Interviewer: What is the target, and where does the binder sit?

Designer: It is a stress responsive protein from Bradyrhizobium. The site is a helical stretch and the strand that follows it, and the binder is a helical minibinder of 94 residues. Every structure here, and every gain, loss or lack of change in binding, is computed rather than measured.

Interviewer: The target sequence is: MFLHVVMMQFNRDADAQFHQRVQHYCARIKSECDGVAGYDFQPNLASRSDGLDHAVIGAFADSAAHDRYQVSSAHQEMKAYMASFIERLVVCDSEIQTFS

The starting binder is: MSKEVKEYLKEFFKKNSYYFKLWEKFKKKYGEEDEKVILLLVLLVALDKLMDEYLIKNHKAKSKEEKEKVFDEFVEESKEIYKAYEEVAEELEK

Structure prediction before any mutation:
């Protein structure tokens, strides 16, 4: 399984409508992309977040499924929408065994 | 984010969307395992990663001059990937 985590800090323009729009893109990604075991956008609940207050968390069957997601229309449209709101991001991509 | 950067990113994502649709057309016609179809996907993945690298480098840049250099490098690198994409796509069209 390929795990894709993107932790982000947003500027002040990111409001409730922004969060709702991103959730709609997450639903599109799960619907339109093959090999997506899960894909979500949630607050970072950790106090040790270094100001990275939200994360995209995606789980893919393999790296090939992640590659197709990256270039998909749904992901690129989400990225185009989010780009002007993002102050910084950190990415963790890793191959993991499924949690049994 | 400056107006110049916003305008470039708008065109960057529009062009990426066009190239993604073109790649889907080639995938349907030649199959997902075709050597050139795979190479086009690698180039599209590279464009997507370049965007993330730009945001990371721009955040770390400490001066206006460094931010301008980071943006100029992003623009130059994106153009190089677009050129490579067009060359491979042209070979597929024969």
């Amino acid at each position: 399984m390929f795990l894709h985590v993107v932790m982000m800090q947003f500027n002040r323009d990111a409001d409730a409508q922004f969060h709702q729009r991103v959730q709609h893109y997450c639903a599109r990604i799960k619907s339109e992309c093959d090999g997506v075991a899960g894909y979500d956008f949630q607050p970072n609940l950790a106090s040790r977040s270094d100001g990275l207050d939200h994360a995209v968390i995606g789980a893919f069957a393999d790296s090939a499924a992640h590659d197709r997601y990256q270039v998909s229309s749904a992901h690129q449209e989400m990225k185009a929408y989010m780009a002007s709101f993002i102050e910084r991001l950190v990415v963790c991509d890793s191959e993991i065994q499924t949690f049994s | 984010m400056s107006k110049e950067v916003k305008e470039y990113l708008k065109e960057f994502f529009k062009k990426n969307s066009y190239y993604f649709k073109l790649w889907e057309k080639f995938k349907k016609k030649y199959g997902e395992e075709d050597e050139k179809v795979i190479l086009l996907l690698v180039l599209l993945v590279a464009l997507d990663k370049l965007m993330d690298e730009y945001l990371i480098k721009n955040h770390k840049a400490k001066s206006k001059e460094e931010k301008e250099k980071v943006f100029d490098e992003f623009v130059e690198e994106s153009k190089e990937i677009y050129k490579a994409y067009e060359e491979v796509a042209e070979e597929l069209e024969k």

What happens with Phe13 to Val and Asn16 to Ala, in the binder's first helix?

Designer: The pair is predicted to diminish binding, so it is dropped. Phe13 rests against the target's Lys79 and Ala80, whereas the smaller valine meets its Gln76 and Glu77. Ala16 loses a marginal contact, and binder Asp48 loses a backbone hydrogen bond to target Lys79.

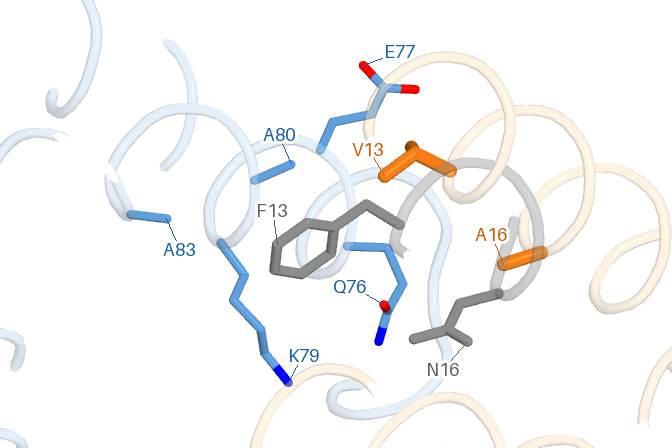
Phe13 to Val and Asn16 to Ala, with old side chains gray, new ones orange, and target residues, including Gln76, Lys79 and Ala80, blue. Dashes in these pictures mark polar contacts in a single prediction; the text follows the consensus of the predictions, so the two can differ.

Interviewer: And Leu9 to Phe, Phe20 to Leu and Phe71 to Leu?

Designer: This variant is predicted to boost binding and becomes the best design so far. In the first helix, Phe9 settles against target Ala83, which leucine only grazes, while Leu20 keeps target Val71 and Ser73 but releases Ser72. Binder Trp23 and Met51 also gain contacts, so broader nonpolar packing may explain it. Binder position 71 lies off the interface.

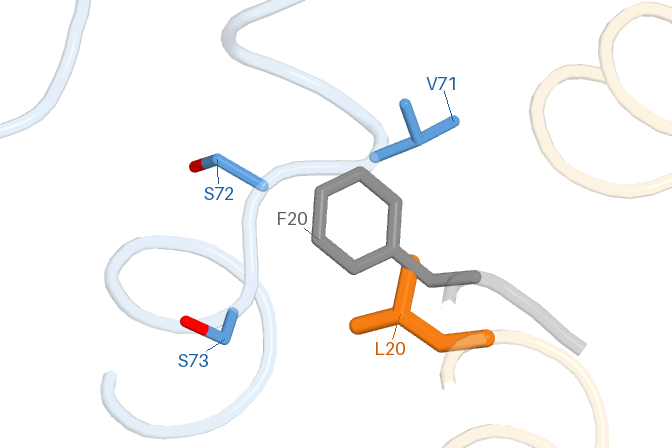
Phe20 to Leu beside target Val71, Ser72 and Ser73.

Interviewer: What about Asp48 to Asn and Ile56 to Phe, in the second helix?

Designer: They are predicted to diminish binding sharply. Asparagine retains the hydrogen bonds but, being neutral, loses the salt bridge to target Lys79. Phe56 gives up isoleucine's contact with target Leu89. Either loss could matter.

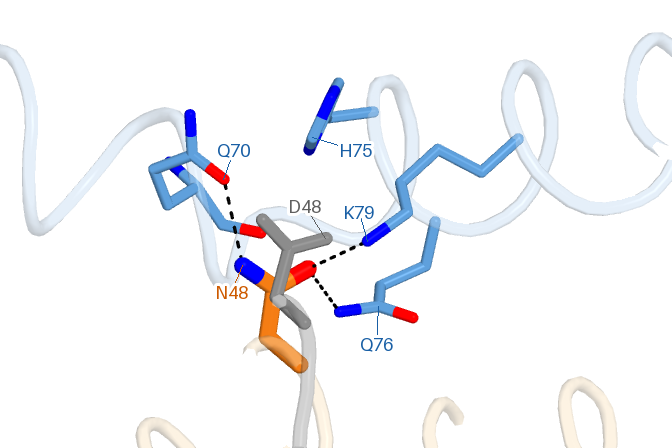
Asp48 to Asn among target Gln70, Gln76 and Lys79.

Interviewer: Met1 to Leu with Leu44 to Val?

Designer: These too are predicted to diminish binding greatly. At the binder's tip, Leu1 loses methionine's packing against target Ser84. In the second helix, the shorter Val44 no longer reaches target Val71.

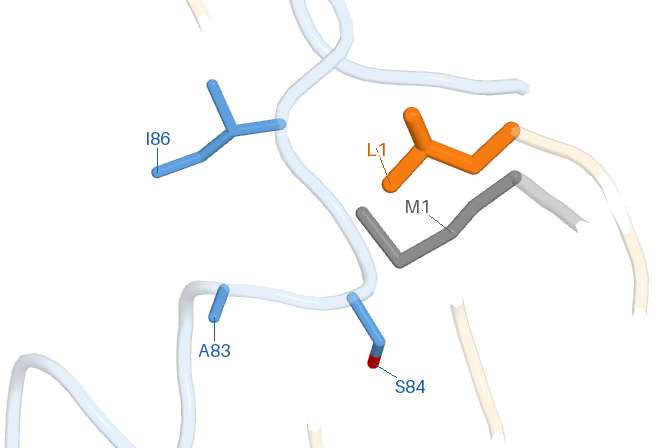
Met1 to Leu near target Ala83, Ser84 and Ile86.

Interviewer: How do Phe13 to Leu, Leu44 to Tyr and Ile56 to Val fare?

Designer: They are predicted to diminish binding severely, and no reliable bound arrangement emerges. The original residues cover the target's Lys79, Ala80, Ala83, Val71 and Leu89, so resizing all three may disturb the fit across the site.

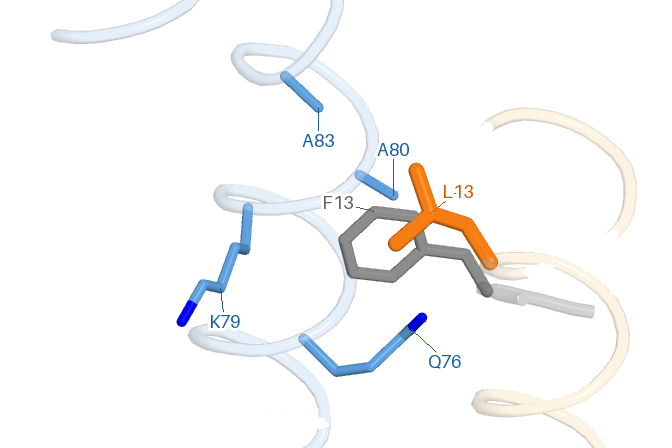
Phe13 to Leu with target Lys79, Ala80 and Ala83.

Interviewer: Suppose Phe13 to Leu comes with Val45 to Leu and Asp48 to Tyr.

Designer: That is predicted to diminish binding steeply, leaving the binder's placement uncertain. Asp48 hydrogen bonds to target Gln70 and Gln76 and pairs with Lys79. A bulky, uncharged ring probably cannot do that job, though the other mutations may contribute.

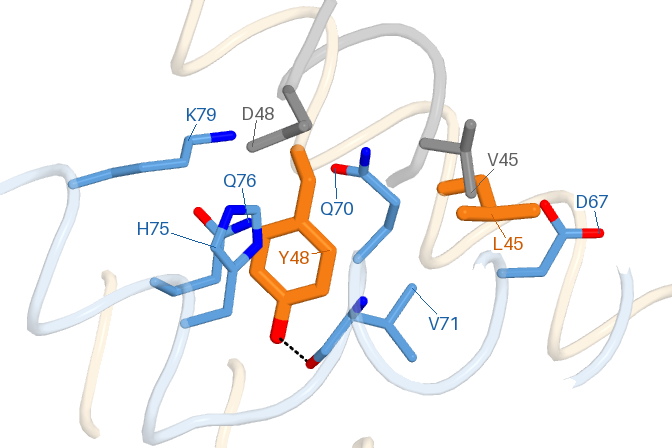
Asp48 to Tyr and Val45 to Leu with target Asp67, Gln70 and Lys79.

Interviewer: And Asp48 to Arg, Lys49 to Tyr and Leu55 to Pro?

Designer: Binding is predicted to diminish greatly, with no trustworthy complex to inspect. Arginine may repel target Lys79, and proline may distort the helix where Leu55 meets target Ile86 and Leu89. Binder Lys49 has little contact to lose.

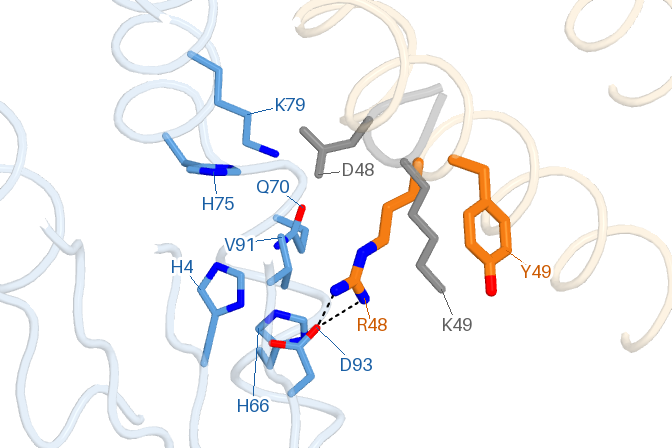
Asp48 to Arg and Lys49 to Tyr with target Gln70, His75 and Lys79.

Interviewer: What of Leu20 to Trp, Met51 to Leu and Asp52 to Ser?

Designer: The set is predicted to diminish binding heavily, and the new contacts are uncertain. Serine cannot reproduce Asp52's salt bridge to target Lys79, a residue that binder Met51 also touches. Tryptophan may be too large for Leu20's place beside target Val71 and Ser73.

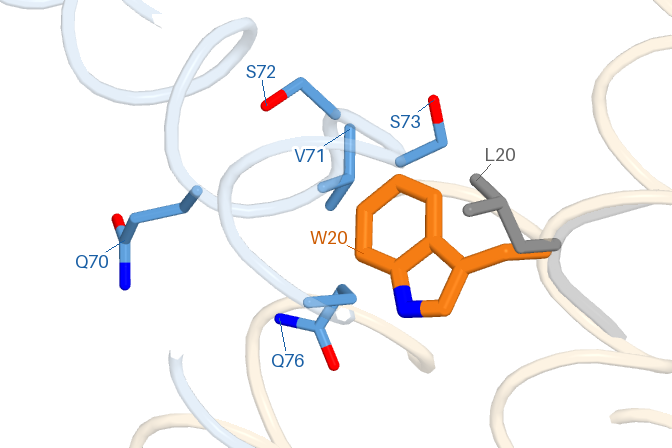
Leu20 to Trp, laid onto the earlier design's pose, near target Val71, Ser73 and Gln76.

Interviewer: Met1 to Pro, Glu24 to Gln and Lys49 to Gln?

Designer: Together they are predicted to boost binding, and all are carried forward. Pro1 keeps the contact with target Ser84, Gln24 now brushes target Ser73, and Gln49 skims target Gln70 as lysine does. Such small differences do not explain the gain.

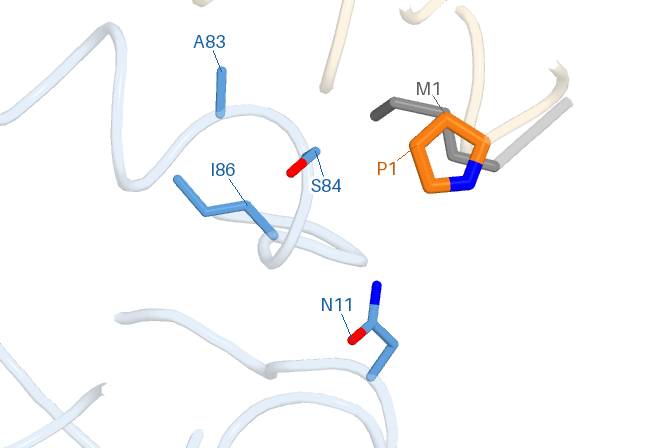
Met1 to Pro near target Asn11, Ala83 and Ser84.

Interviewer: From there, what about Phe13 to Tyr, Gln49 to Glu and Asp52 to Leu?

Designer: This variant is predicted to diminish binding sharply and has no dependable docking. Leucine removes one charged partner of target Lys79, while tyrosine brings a hydroxyl toward target Ala80 and Ala83, which may favor a plain ring.

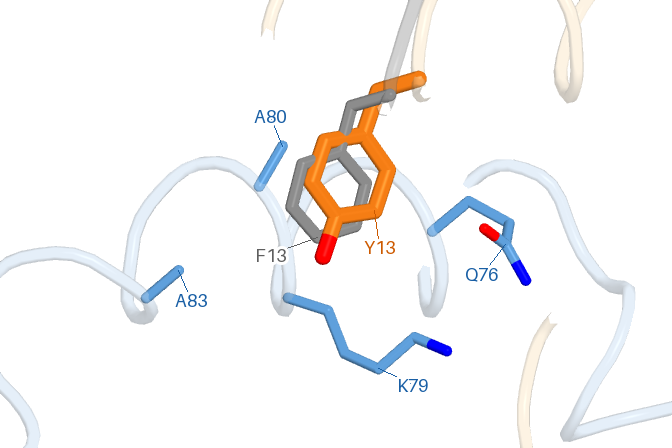
Phe13 to Tyr with target Lys79, Ala80 and Ala83.

Interviewer: And Phe9 to Tyr with Asp52 to Tyr?

Designer: They are predicted to diminish binding greatly. Tyr9 still touches target Ala83. Tyr52 lies against target Lys79 and Leu89, but the salt bridge is gone, suggesting that packing is a poor substitute for charge here.

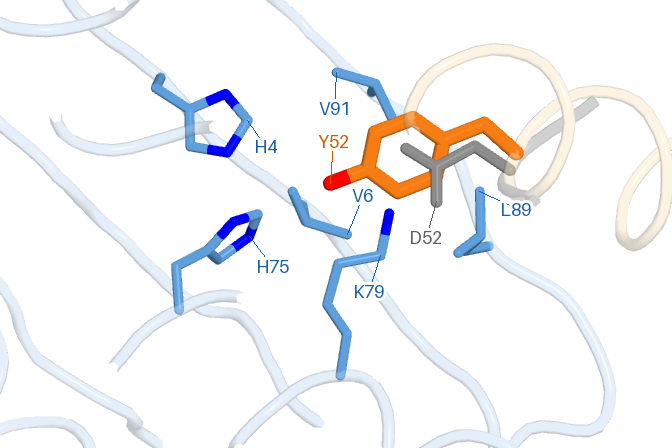
Asp52 to Tyr beside target Lys79, Leu89 and Val91.

Interviewer: What do Val45 to Ile and Glu68 to Gln do?

Designer: They are predicted to boost binding and join the best design so far. Val45 only grazes target Gln70 and Val71, whereas isoleucine, one carbon larger, packs against target Asp67. That reach is a plausible cause, although binder Gln68, off the interface in the third helix, could contribute indirectly.

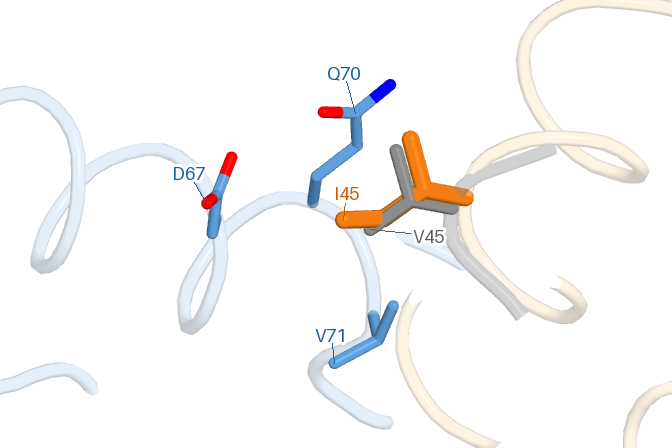
Val45 to Ile beside target Asp67, Gln70 and Val71.

Interviewer: How about Leu20 to Val, Asp48 to Tyr and Asp52 to Ile?

Designer: Binding is predicted to diminish severely, and the binder cannot be placed with confidence. Both acidic partners of target Lys79 disappear, a likely cause, and valine offers less reach toward target Val71 and Ser73.

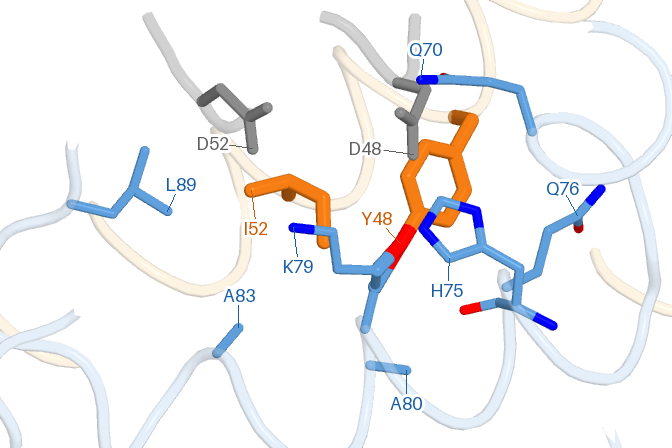
Asp48 to Tyr and Asp52 to Ile with target Gln70, Lys79 and Leu89.

Interviewer: Leu41 to Ile, Asp48 to Lys and Leu55 to Tyr?

Designer: These are predicted to diminish binding steeply, again without a credible complex. Lys48 would bring a like charge toward target Lys79. The other mutations reshape side chains that touch target Val71 and Ile86.

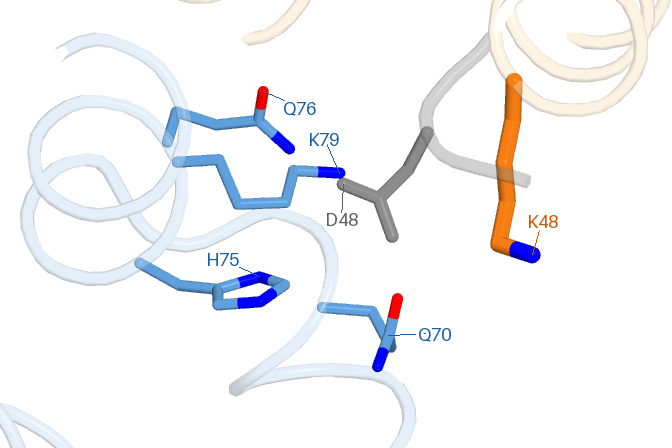
Asp48 to Lys with target Gln70, Gln76 and Lys79.

Interviewer: What follows from Leu41 to Val, Leu44 to Tyr and Ile56 to Tyr?

Designer: The combination is predicted to diminish binding greatly, and the binder sits differently. Unlike the barely engaged leucine, Tyr44 hydrogen bonds to target Asp67 and also presses against its Gln70 and Val71. But Val41 loses target Val71 and Tyr56 loses target Leu89, so the local gain may cost the overall fit.

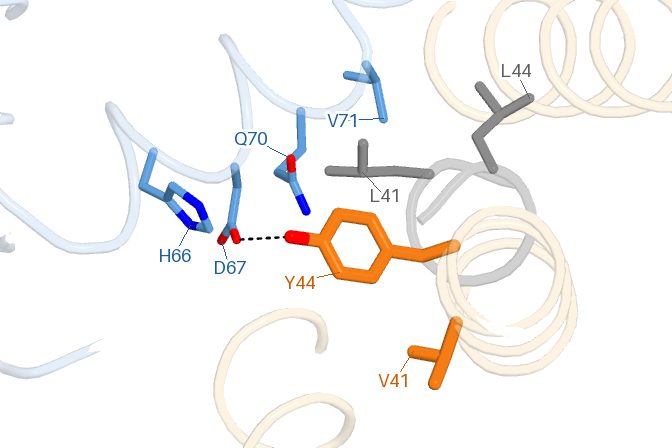
Leu44 to Tyr and Leu41 to Val near target Asp67, Gln70 and Val71.

Interviewer: And Leu44 to Met, Leu55 to Phe and Ile56 to Val?

Designer: Predicted binding is essentially unchanged, so they are not kept. Met44 engages target Val71 more fully, and Phe55 adds target Ala83 and Leu89 to the existing Ile86 contact. Val56 nearly loses target Leu89, and binder Phe13 and Trp23 shed contacts, so gains and losses may cancel.

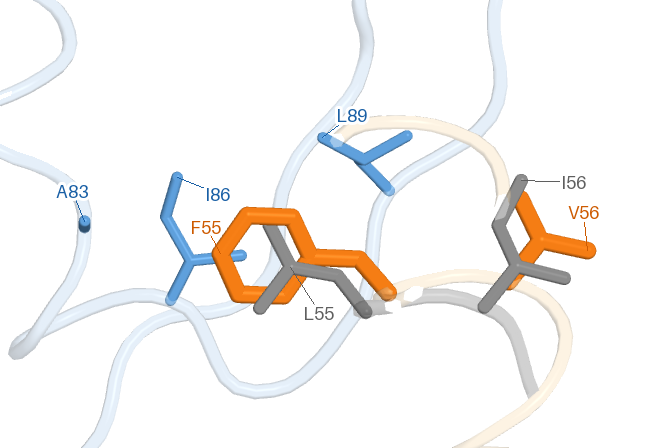
Leu55 to Phe and Ile56 to Val beside target Ala83, Ile86 and Leu89.

Interviewer: What about Tyr8 to Glu and Leu41 to Gln?

Designer: This pair is predicted to boost binding and is kept. Neither residue at position 8 steadily touches the target, and Gln41 meets target Val71 as leucine does. Binder Asp48 even loses its hydrogen bond to target Gln76, so the contacts leave the improvement unexplained.

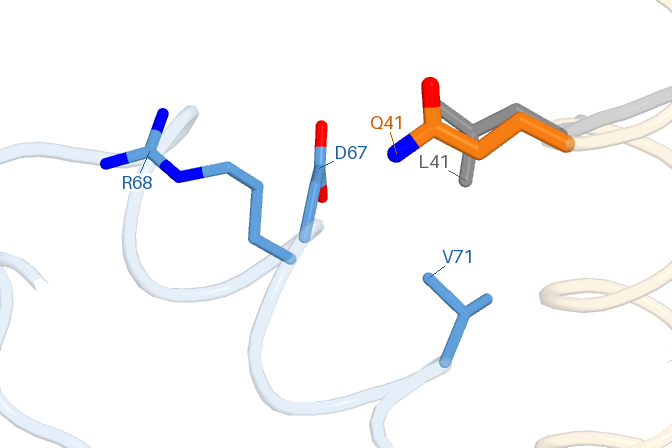
Leu41 to Gln near target Asp67, Arg68 and Val71.

Interviewer: Tyr19 to Leu with His59 to Tyr?

Designer: Binding is predicted to stay about level, and neither is adopted. Position 19 makes no lasting contact. Tyr59, in the second helix, keeps histidine's packing against target Arg88 and adds a hydrogen bond, perhaps merely replacing one with water.

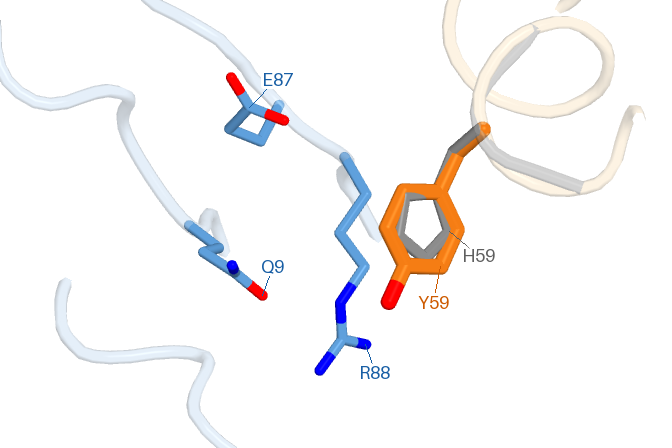
His59 to Tyr near target Gln9, Glu87 and Arg88.

Interviewer: And His59 to Tyr with Met51 to Leu and Tyr85 to Phe?

Designer: Little change in binding is predicted, so the best design so far stands. Tyr59 again hydrogen bonds to target Arg88, Leu51 takes over methionine's packing against target Lys79, and position 85, in the third helix, stays off the interface.

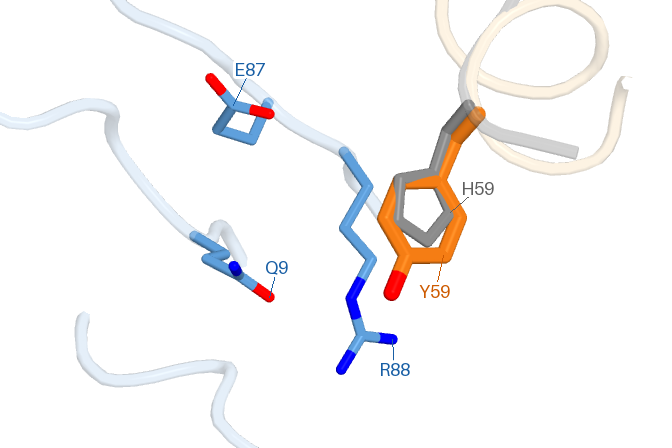
His59 to Tyr in this variant, with target Glu87 and Arg88.

Interviewer: Which design is best overall?

Designer: The one that adds Tyr8 to Glu and Leu41 to Gln: PSKEVKEEFKEFFKKNSYYLKLWQKFKKKYGEEDEKVILLQVLLIALDQLMDEYLIKNHKAKSKEEKQKVLDEFVEESKEIYKAYEEVAEELEK

It also carries Pro1, Phe9, Leu20, Gln24, Ile45, Gln49, Gln68 and Leu71. Together the mutations are predicted to boost binding greatly over the start, with a confidently modelled interface.

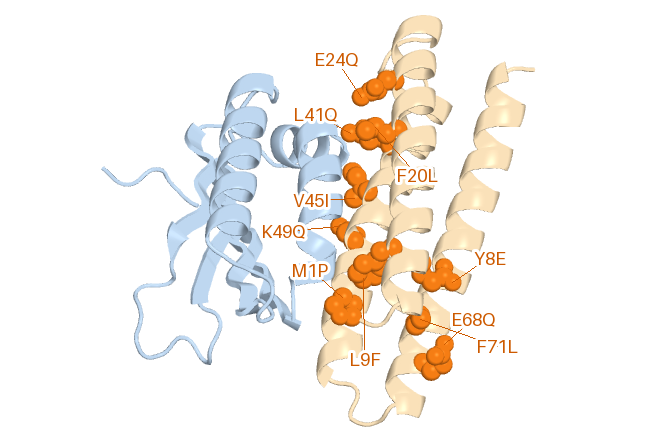
The final complex, with the target pale blue, the binder pale orange and side chains that differ from the start as orange spheres.

Interviewer: So what does this target want from a binder?

Designer: The predictions favor aspartates at binder positions 48 and 52, both paired with target Lys79, with Asp48 also hydrogen bonding to target Gln70. Around them they favor nonpolar packing: Phe9 and Phe13 over the target's Ala80 and Ala83 patch, Leu20 and Trp23 on its Val71, Ile45 against its Asp67, Met51 along its Lys79, and Leu55 and Ile56 on its Ile86 and Leu89. The edges accept polar residues, such as Gln41 and histidine or tyrosine at 59.

Because the mutations come in groups, individual roles remain inferences. Still, every variant replacing Asp48, Asp52 or Phe13 is predicted to diminish binding, as is every one with valine or tyrosine at 44 or an aromatic ring at 56. The predictions favor avoiding those changes and keeping the two acids flanked by closely fitting nonpolar side chains.